# Changes to an antibody Fv against a DUF5082 protein

The target is a DUF5082 domain-containing protein from an unclassified Butyrivibrio.

Target sequence: MSRRSDIEHEIHSYERKIDNCERRMSRLEDIYDSMSTKRMYVESDVYEPERTYDMTFSEEFLGKLEQNSEEYQLEINNRTDTFLCNVTQFMNSIKRAIERLCEMIEEYRDRIGDLEAELDSLDDNDEY

Starting binder, numbered sequentially along each of its VH and VL chains: VH: EVQLQQSGAELVRPGALVKLSCKASGFSSTEPVTHWVKQRPEQGLELIGWINPDSGNTIYDPKFQDKASITADTSSNTAYLQLSSLTSEDTAVYYCARGGVLTLLYWGQGTTLTVSS VL: DIKMTQSPSSMSASLGESVTITCKASRDISVFLSWYQQKPWKSPKTLIYYAYLLKDGVPSRFSGSGSGQDYSLTISSLESDDTATYYCLQTYDTPYTFGSGTKLELK

Backbone model:
């Protein structure tokens, strides 16, 4: 194969790698959006409940119910905080993966630029 | 060919409510998110919030939480920005922009809202 | 909230010059920065997304650079069509915030 044909094949190879990175970014953006939606539902549904009592219970039972409810709410809040932290860390890892894909795309574009300059150099020599 | 066509200019009184629209055409499923942006006369841009109609996720800048309501109608490919309790501070051009959750890629022509007593 | 400090607020330059506009974020925002061009009485136009990626149809004389907290938009060889106000936007974390803009005028 000629040097020109070799360069053109390399350019197309990098173009395919860029396309693959872009598809992976699109998929990561979809996952990020899905996780953001789930995080939002947990934040709104868990941290904003109203509490009500049925005042027909005995004083002793109401005291125990109030104590148990406070303990249960604290445990729910602790587990909810752990879940939200884990989801946030996962969403941050998605953003880091997108960053890496952008860096790869820029690297591949730089390589294509170098190859295109070499191709133009061959065209200039052909003028003679 | 993608397009965002926004509703026409509005002249309203203080205290009123207005609903602005942004109709999309030609977009793929990979660009579902509509962002809303405010620009006061000769001022910069402020992001109001966005909606992803596929997930129903709606996010607001806290400054607009009590002012704005963003909705979408997937059957008509139209997003809406509702502004309530209007004051002179709401006089601005309002843009919609379409892209992903993290990107604003295409812009509507803008809708001028004037709040005047 | 992530504050975006954009500079200069305005500048004048001649046709064919290279100009650079900067944005500084109040924290590391990775690649989640974009650049927009807005001409008088027109809607914004996306130039660059994910800090470096040129939007389809935007001339290659526009380029983005930077990392961490410091980002730049460079226009290499100004044309008359480049008279506009330029904005950056971070999408690293909500609320998304714009820079205050840089007005570019031709001499």
């Amino acid at each position: 194969m000629s040097r020109r044909s070799d360069i053109e094949h390399e350019i197309h190879s990098y173009e395919r790698k860029i396309d693959n990175c872009e598809r992976r970014m699109s998929r990561l953006e979809d996952i990020y959006d899905s996780m953001s939606t789930k995080r939002m539902y947990v934040e709104s549904d868990v941290y904003e409940p109203e509490r009500t009592y049925d005042m027909t219970f005995s004083e002793e039972f109401l005291g125990k119910l109030e104590q148990n409810s406070e303990e249960y709410q604290l445990e729910i809040n602790n587990r909810t905080d752990t879940f939200l932290c884990n989801v946030t860390q996962f969403m941050n890892s998605i953003k880091r993966a997108i960053e890496r894909l952008c860096e790869m795309i820029e690297e591949y574009r730089d390589r294509i630029g170098d190859l295109e300059a070499e191709l133009d150099s061959l065209d200039d020599n052909d003028e003679y | 060919e993608v397009q965002l066509q926004q509703s026409g200019a509005e002249l309203v009184r203080p205290g009123a409510l207005v609903k602005l629209s942004c109709k999309a055409s030609g977009f793929s499923s990979t660009e579902p998110v509509t962002h809303w942006v405010k620009q006061r006369p000769e001022q910069g841009l402020e992001l109001i919030g966005w909606i992803n109609p596929d997930s129903g996720n709606t996010i607001y800048d806290p400054k607009f939480q009590d002012k704005a309501s963003i909705t979408a109608d997937t059957s008509s490919n139209t997003a809406y920005l509702q502004l309530s309790s209007l004051t002179s501070e709401d006089t601005a051009v309002y843009y919609c922009a379409r892209g992903g959750v993290l990107t604003l890629l295409y812009w509507g022509q803008g809708t001028t809202l004037t709040v005047s007593s | 909230d992530i504050k975006m400090t954009q500079s200069p607020s305005s500048m004048s330059a001649s046709l064919g010059e290279s100009v650079t506009i900067t944005c500084k974020a109040s924290r590391d925002i990775s690649v989640f920065l974009s650049w927009y061009q807005q001409k008088p009485w027109k809607s914004p136009k996306t130039l660059i997304y994910y800090a470096y990626l040129l939007k389809d149809g935007v001339p290659s004389r526009f380029s983005g650079s930077g990392s961490g907290q410091d980002y730049s938009l460079t226009i290499s060889s100004l044309e008359s069509d480049d008279t506009a106000t330029y904005y950056c936007l971070q999408t690293y974390d909500t609320p998304y915030t714009f820079g205050s803009g840089t007005k570019l005028e031709l001499k």

Every structure and every shift in binding described here comes from computation, not measurement.

## Design 1: VH E to K at position 31

In the variant with E to K at VH position 31, the predicted interaction with the target is strengthened. VH E31 has no stable contact, whereas the lysine forms a salt bridge with target E29. Reversing the charge beside this acidic helix probably outweighs the loss of a hydrogen bond from VH S55 to target D33. This design becomes the parent sequence, the one on which the next change is made.

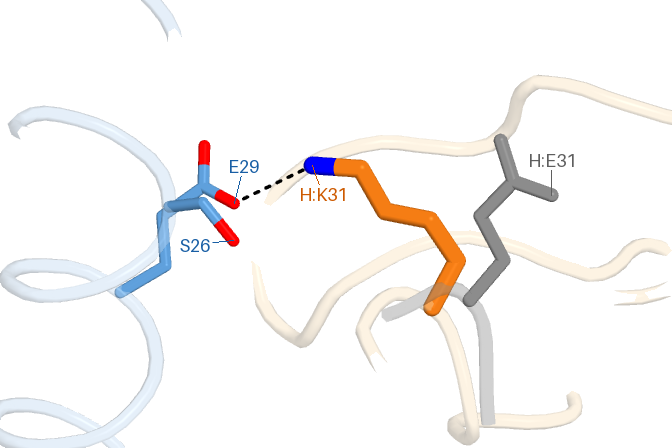
VH E to K at position 31 near target S26 and E29, with the old side chain gray, the new one orange and target residues blue. In every panel, a dashed line is a polar contact in that particular model; only those that persist from model to model count as bonds in the text.

## Design 2: VH L to Q at position 102

The predicted affinity conferred by L to Q at VH position 102 trails that of the parent sequence. Leucine rests against target Y32, while glutamine only grazes target E29 and I98.

Elsewhere, VH N52 and S55 gain hydrogen bonds to target D30 and D33, respectively, but VH K31 loses its salt bridge and VH D54 approaches the like-charged target D30. Both lost nonpolar packing and poorer charge pairing may contribute. Leucine stays.

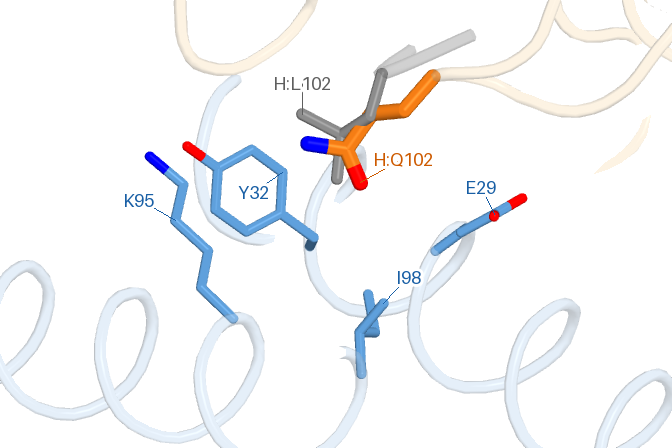
VH L to Q at position 102, with target E29, Y32, K95 and I98.

## Design 3: VL Y to F at position 92

Note on Y to F at VL position 92: computed binding stays about level. The packing against target K95 disappears, but the hydrogen bond to it survives, since that bond uses the binder's backbone. The tyrosine hydroxyl therefore seems to add little. The change is not carried forward.

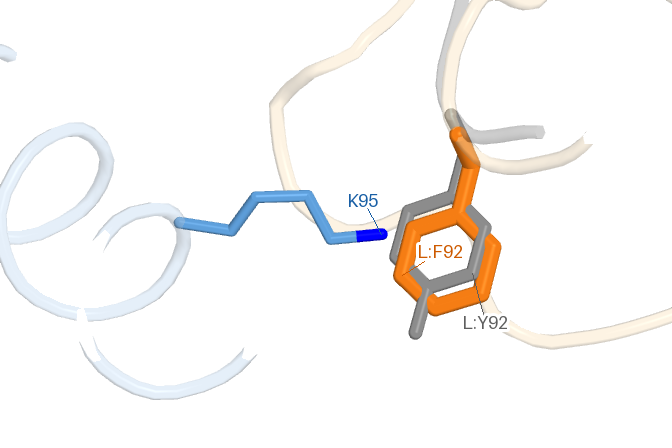
VL Y to F at position 92, with target K95.

## Design 4: VL F to M at position 32

In the variant with F to M at VL position 32, the modelled interaction is essentially preserved. Methionine lies against target K95 and I98 as phenylalanine does, and VL L53 picks up contact with target C102. A flexible nonpolar chain can apparently stand in for the ring, but the parent sequence keeps phenylalanine.

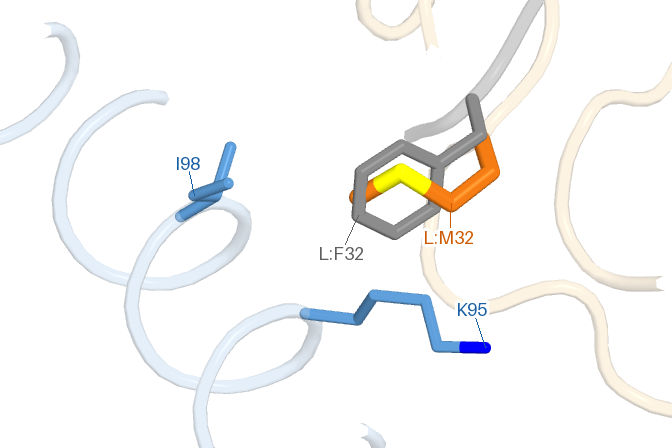
VL F to M at position 32, with target K95 and I98.

## Design 5: VL Y to F at position 50

The affinity expected from Y to F at VL position 50 falls below that of the parent sequence. The ring still meets target M25, I98 and C102, but it loses both its hydrogen bond and its packing with target E29. VH L102 gains packing and a backbone hydrogen bond with that glutamate, evidently without making up the difference. This hydroxyl appears useful, and tyrosine is retained.

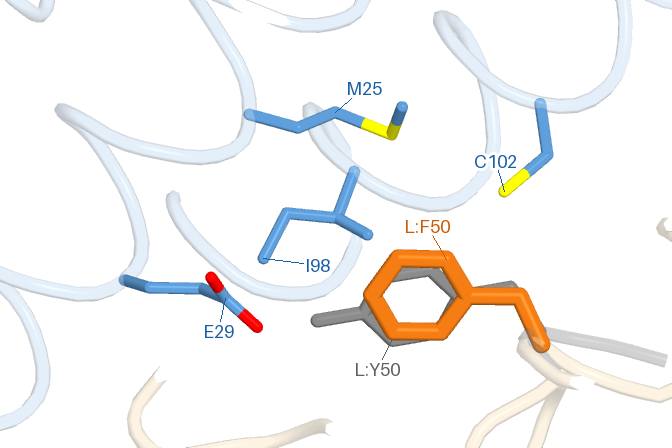
VL Y to F at position 50, with target M25, E29, I98 and C102.

## Design 6: VH S to G at position 55

Note on S to G at VH position 55: predicted binding goes up. In the parent sequence, serine only brushes target D33 and T37, and glycine likewise makes faint contact with T37.

The gains lie nearby. VH N52 trades its hydrogen bond to the target D33 side chain for bonds to that residue's backbone and to target T37, while the VH V101 backbone now bonds to D33. Glycine's small size and backbone freedom may let the loops settle better against the helix. The change is kept.

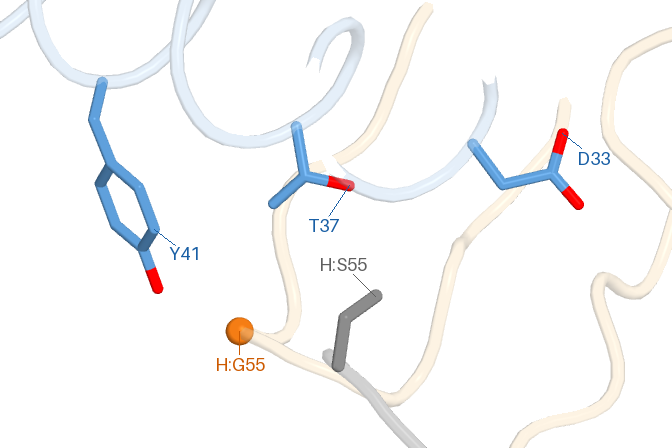
VH S to G at position 55, with target D33, T37 and Y41.

## Design 7: VL F to Y at position 32

In the variant with F to Y at VL position 32, the computed interaction is greatly weakened. Phenylalanine sits against target K95 and I98. Tyrosine keeps K95 and hydrogen-bonds to its backbone, but exchanges I98 for target E99. Accommodating the hydroxyl may draw the ring off the nonpolar I98, a contact that methionine preserves. The change is discarded.

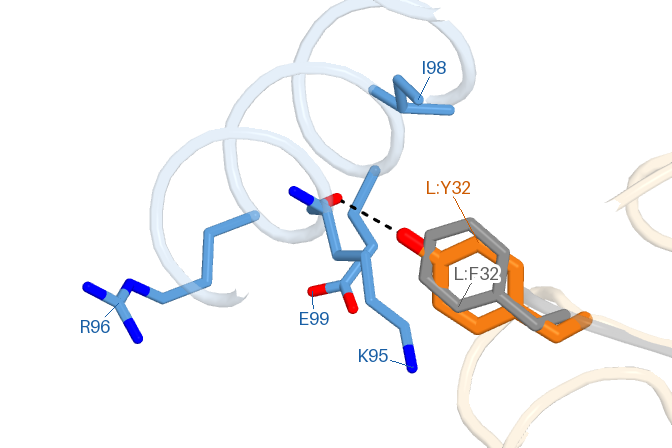
VL F to Y at position 32, with target K95, R96, I98 and E99.

## Design 8: VH L to N at position 102

The modelled affinity conferred by L to N at VH position 102 lags far behind that of the parent sequence. Leucine packs against target Y32, which asparagine hardly reaches. A short polar amide is probably a poor replacement for a hydrocarbon beside this ring, and leucine remains.

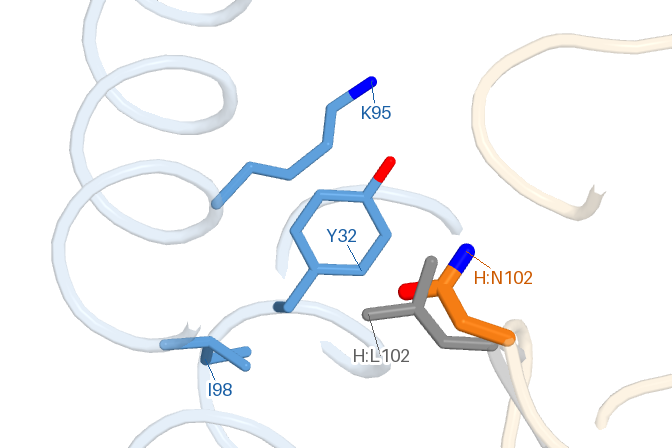
VH L to N at position 102, with target Y32, K95 and I98.

## Design 9: VL S to D at position 30

Note on S to D at VL position 30: predicted binding drops sharply. Serine hydrogen-bonds to target E99. The variant cannot be placed reliably on the target, so its contacts are unknown. Repulsion between aspartate and E99 is plausible, though inferred only from the parent structure. Serine stays.

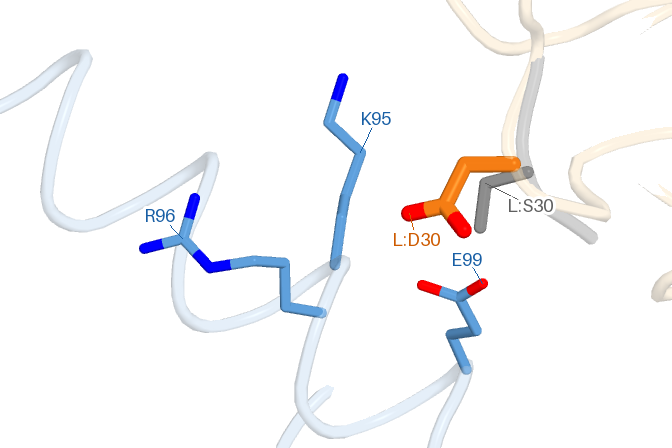
VL S to D at position 30, laid onto the pose of the parent sequence, with target K95, R96 and E99.

## Design 10: VH L to K at position 102

In the variant with L to K at VH position 102, the interaction is predicted to be much weaker. Leucine leans on target Y32, but the lysine variant's placement is too uncertain to assign contacts. One possible cost is burying a charge where a nonpolar group fits. The change is dropped.

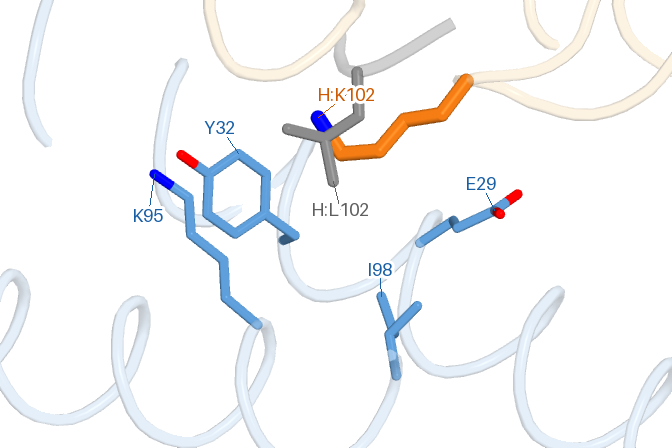
VH L to K at position 102, with target E29, Y32, K95 and I98.

## Design 11: VH G to S at position 100

The computed affinity conferred by G to S at VH position 100 exceeds that of the parent sequence. Glycine only skims target D33, whereas serine packs against target E29. VH K31 also gains packing with target S26 and hydrogen bonds to its side chain and backbone. Serine may fill a small gap and help seat the neighbouring loop. It joins the parent sequence.

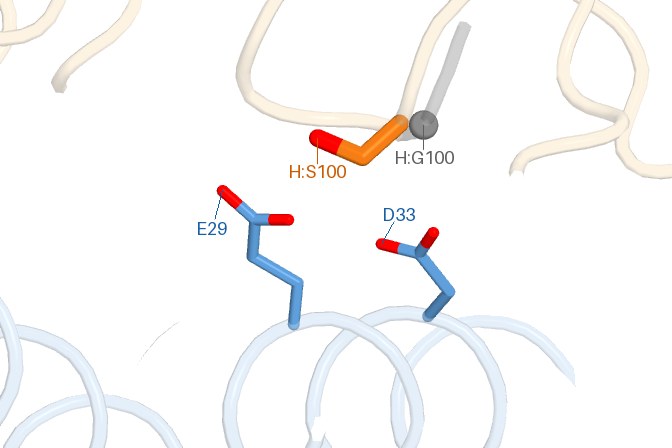
VH G to S at position 100, with target E29 and D33.

## Design 12: VH L to Q at position 102

Note on L to Q at VH position 102, now in the updated parent sequence: modelled binding goes down. This time glutamine keeps leucine's packing with target Y32, while VH N52 loses its hydrogen bond to target T37. Together with the other replacements here, this suggests that nonpolar character matters beyond simply touching the ring. Leucine is again retained.

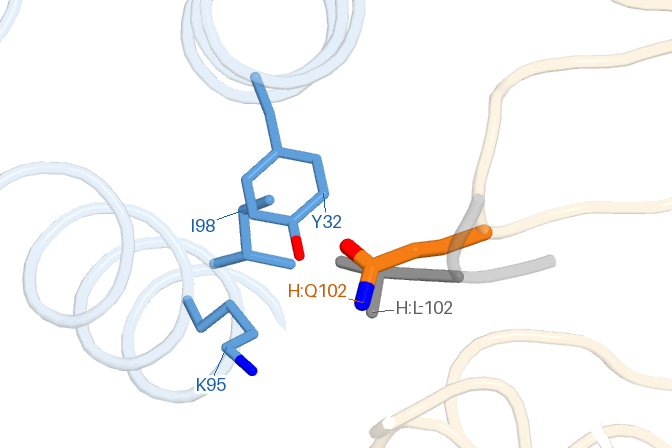
VH L to Q at position 102, with target Y32, K95 and I98.

## Design 13: VH N to G at position 57

In the variant with N to G at VH position 57, the predicted interaction is strengthened. Asparagine hydrogen-bonds to the backbone of target T37 and lies against T37 and M40. Glycine makes only glancing contact with these and target Y41, and VH N52 loses its bond to T37. These contacts do not explain the gain, although glycine might relieve strain in the loop. The change is carried forward.

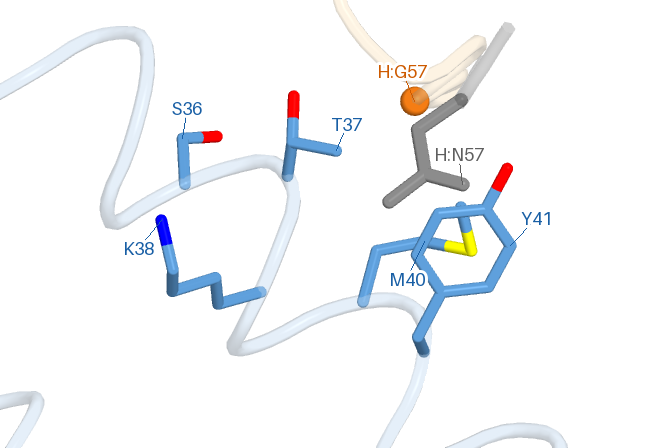
VH N to G at position 57, with target S36, T37, K38, M40 and Y41.

## Design 14: VL Y to K at position 52

The affinity expected from Y to K at VL position 52 roughly equals that of the parent sequence. Both side chains rest against target E106, and lysine adds a salt bridge to it. The cost of stripping water from the charges may cancel their attraction. Tyrosine stays.

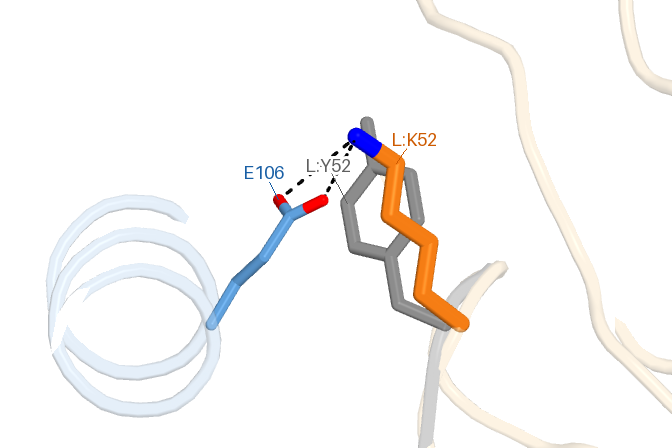
VL Y to K at position 52, with target E106.

## The final design

The best design overall is design 13: VH: EVQLQQSGAELVRPGALVKLSCKASGFSSTKPVTHWVKQRPEQGLELIGWINPDGGGTIYDPKFQDKASITADTSSNTAYLQLSSLTSEDTAVYYCARGSVLTLLYWGQGTTLTVSS VL: DIKMTQSPSSMSASLGESVTITCKASRDISVFLSWYQQKPWKSPKTLIYYAYLLKDGVPSRFSGSGSGQDYSLTISSLESDDTATYYCLQTYDTPYTFGSGTKLELK

It carries four changes, all in VH: E to K at position 31, S to G at position 55, N to G at position 57 and G to S at position 100. Its predicted binding is far better than that of the starting binder, and its interface is modelled with confidence.

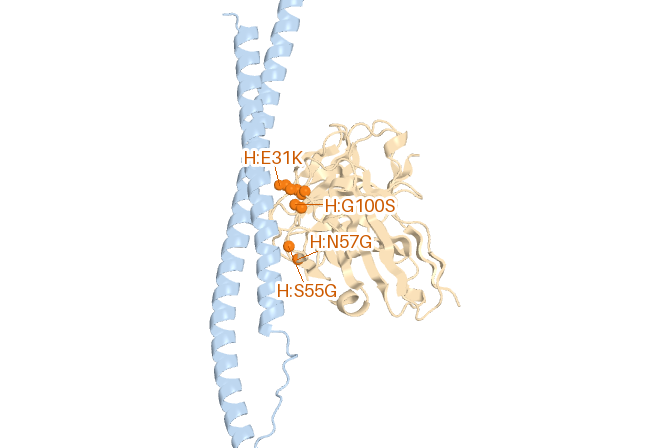
The whole final complex, with the target pale blue, the binder pale orange and the side chains that differ from the start as orange spheres.

## What this target wants from a binder

The predictions favor nonpolar contacts with the target's helices. VH V101 and L102 meet target Y32, and leucine outperforms every polar or charged replacement tried at position 102. At VL position 32, phenylalanine or methionine suits target K95 and I98. VL position 50 favors tyrosine, whose ring covers target M25, I98 and C102 while its hydroxyl bonds to E29.

Near the target's acidic residues, lysine is favored over glutamate at VH position 31. In the final model it hydrogen-bonds to target S26, and its salt bridge has moved from target E29 to D30. Serine is favored at VH position 100, against target E29, and at VL position 30, bonded to target E99.

Glycine is favored at VH positions 55 and 57, and the G55 backbone ends up bonded to target Y41. VL positions 52 and 92 each tolerate the one alternative tried.

The predictions argue against polar or charged side chains at VH position 102, aspartate at VL position 30, adding a ring hydroxyl at VL position 32 and removing the one at VL position 50.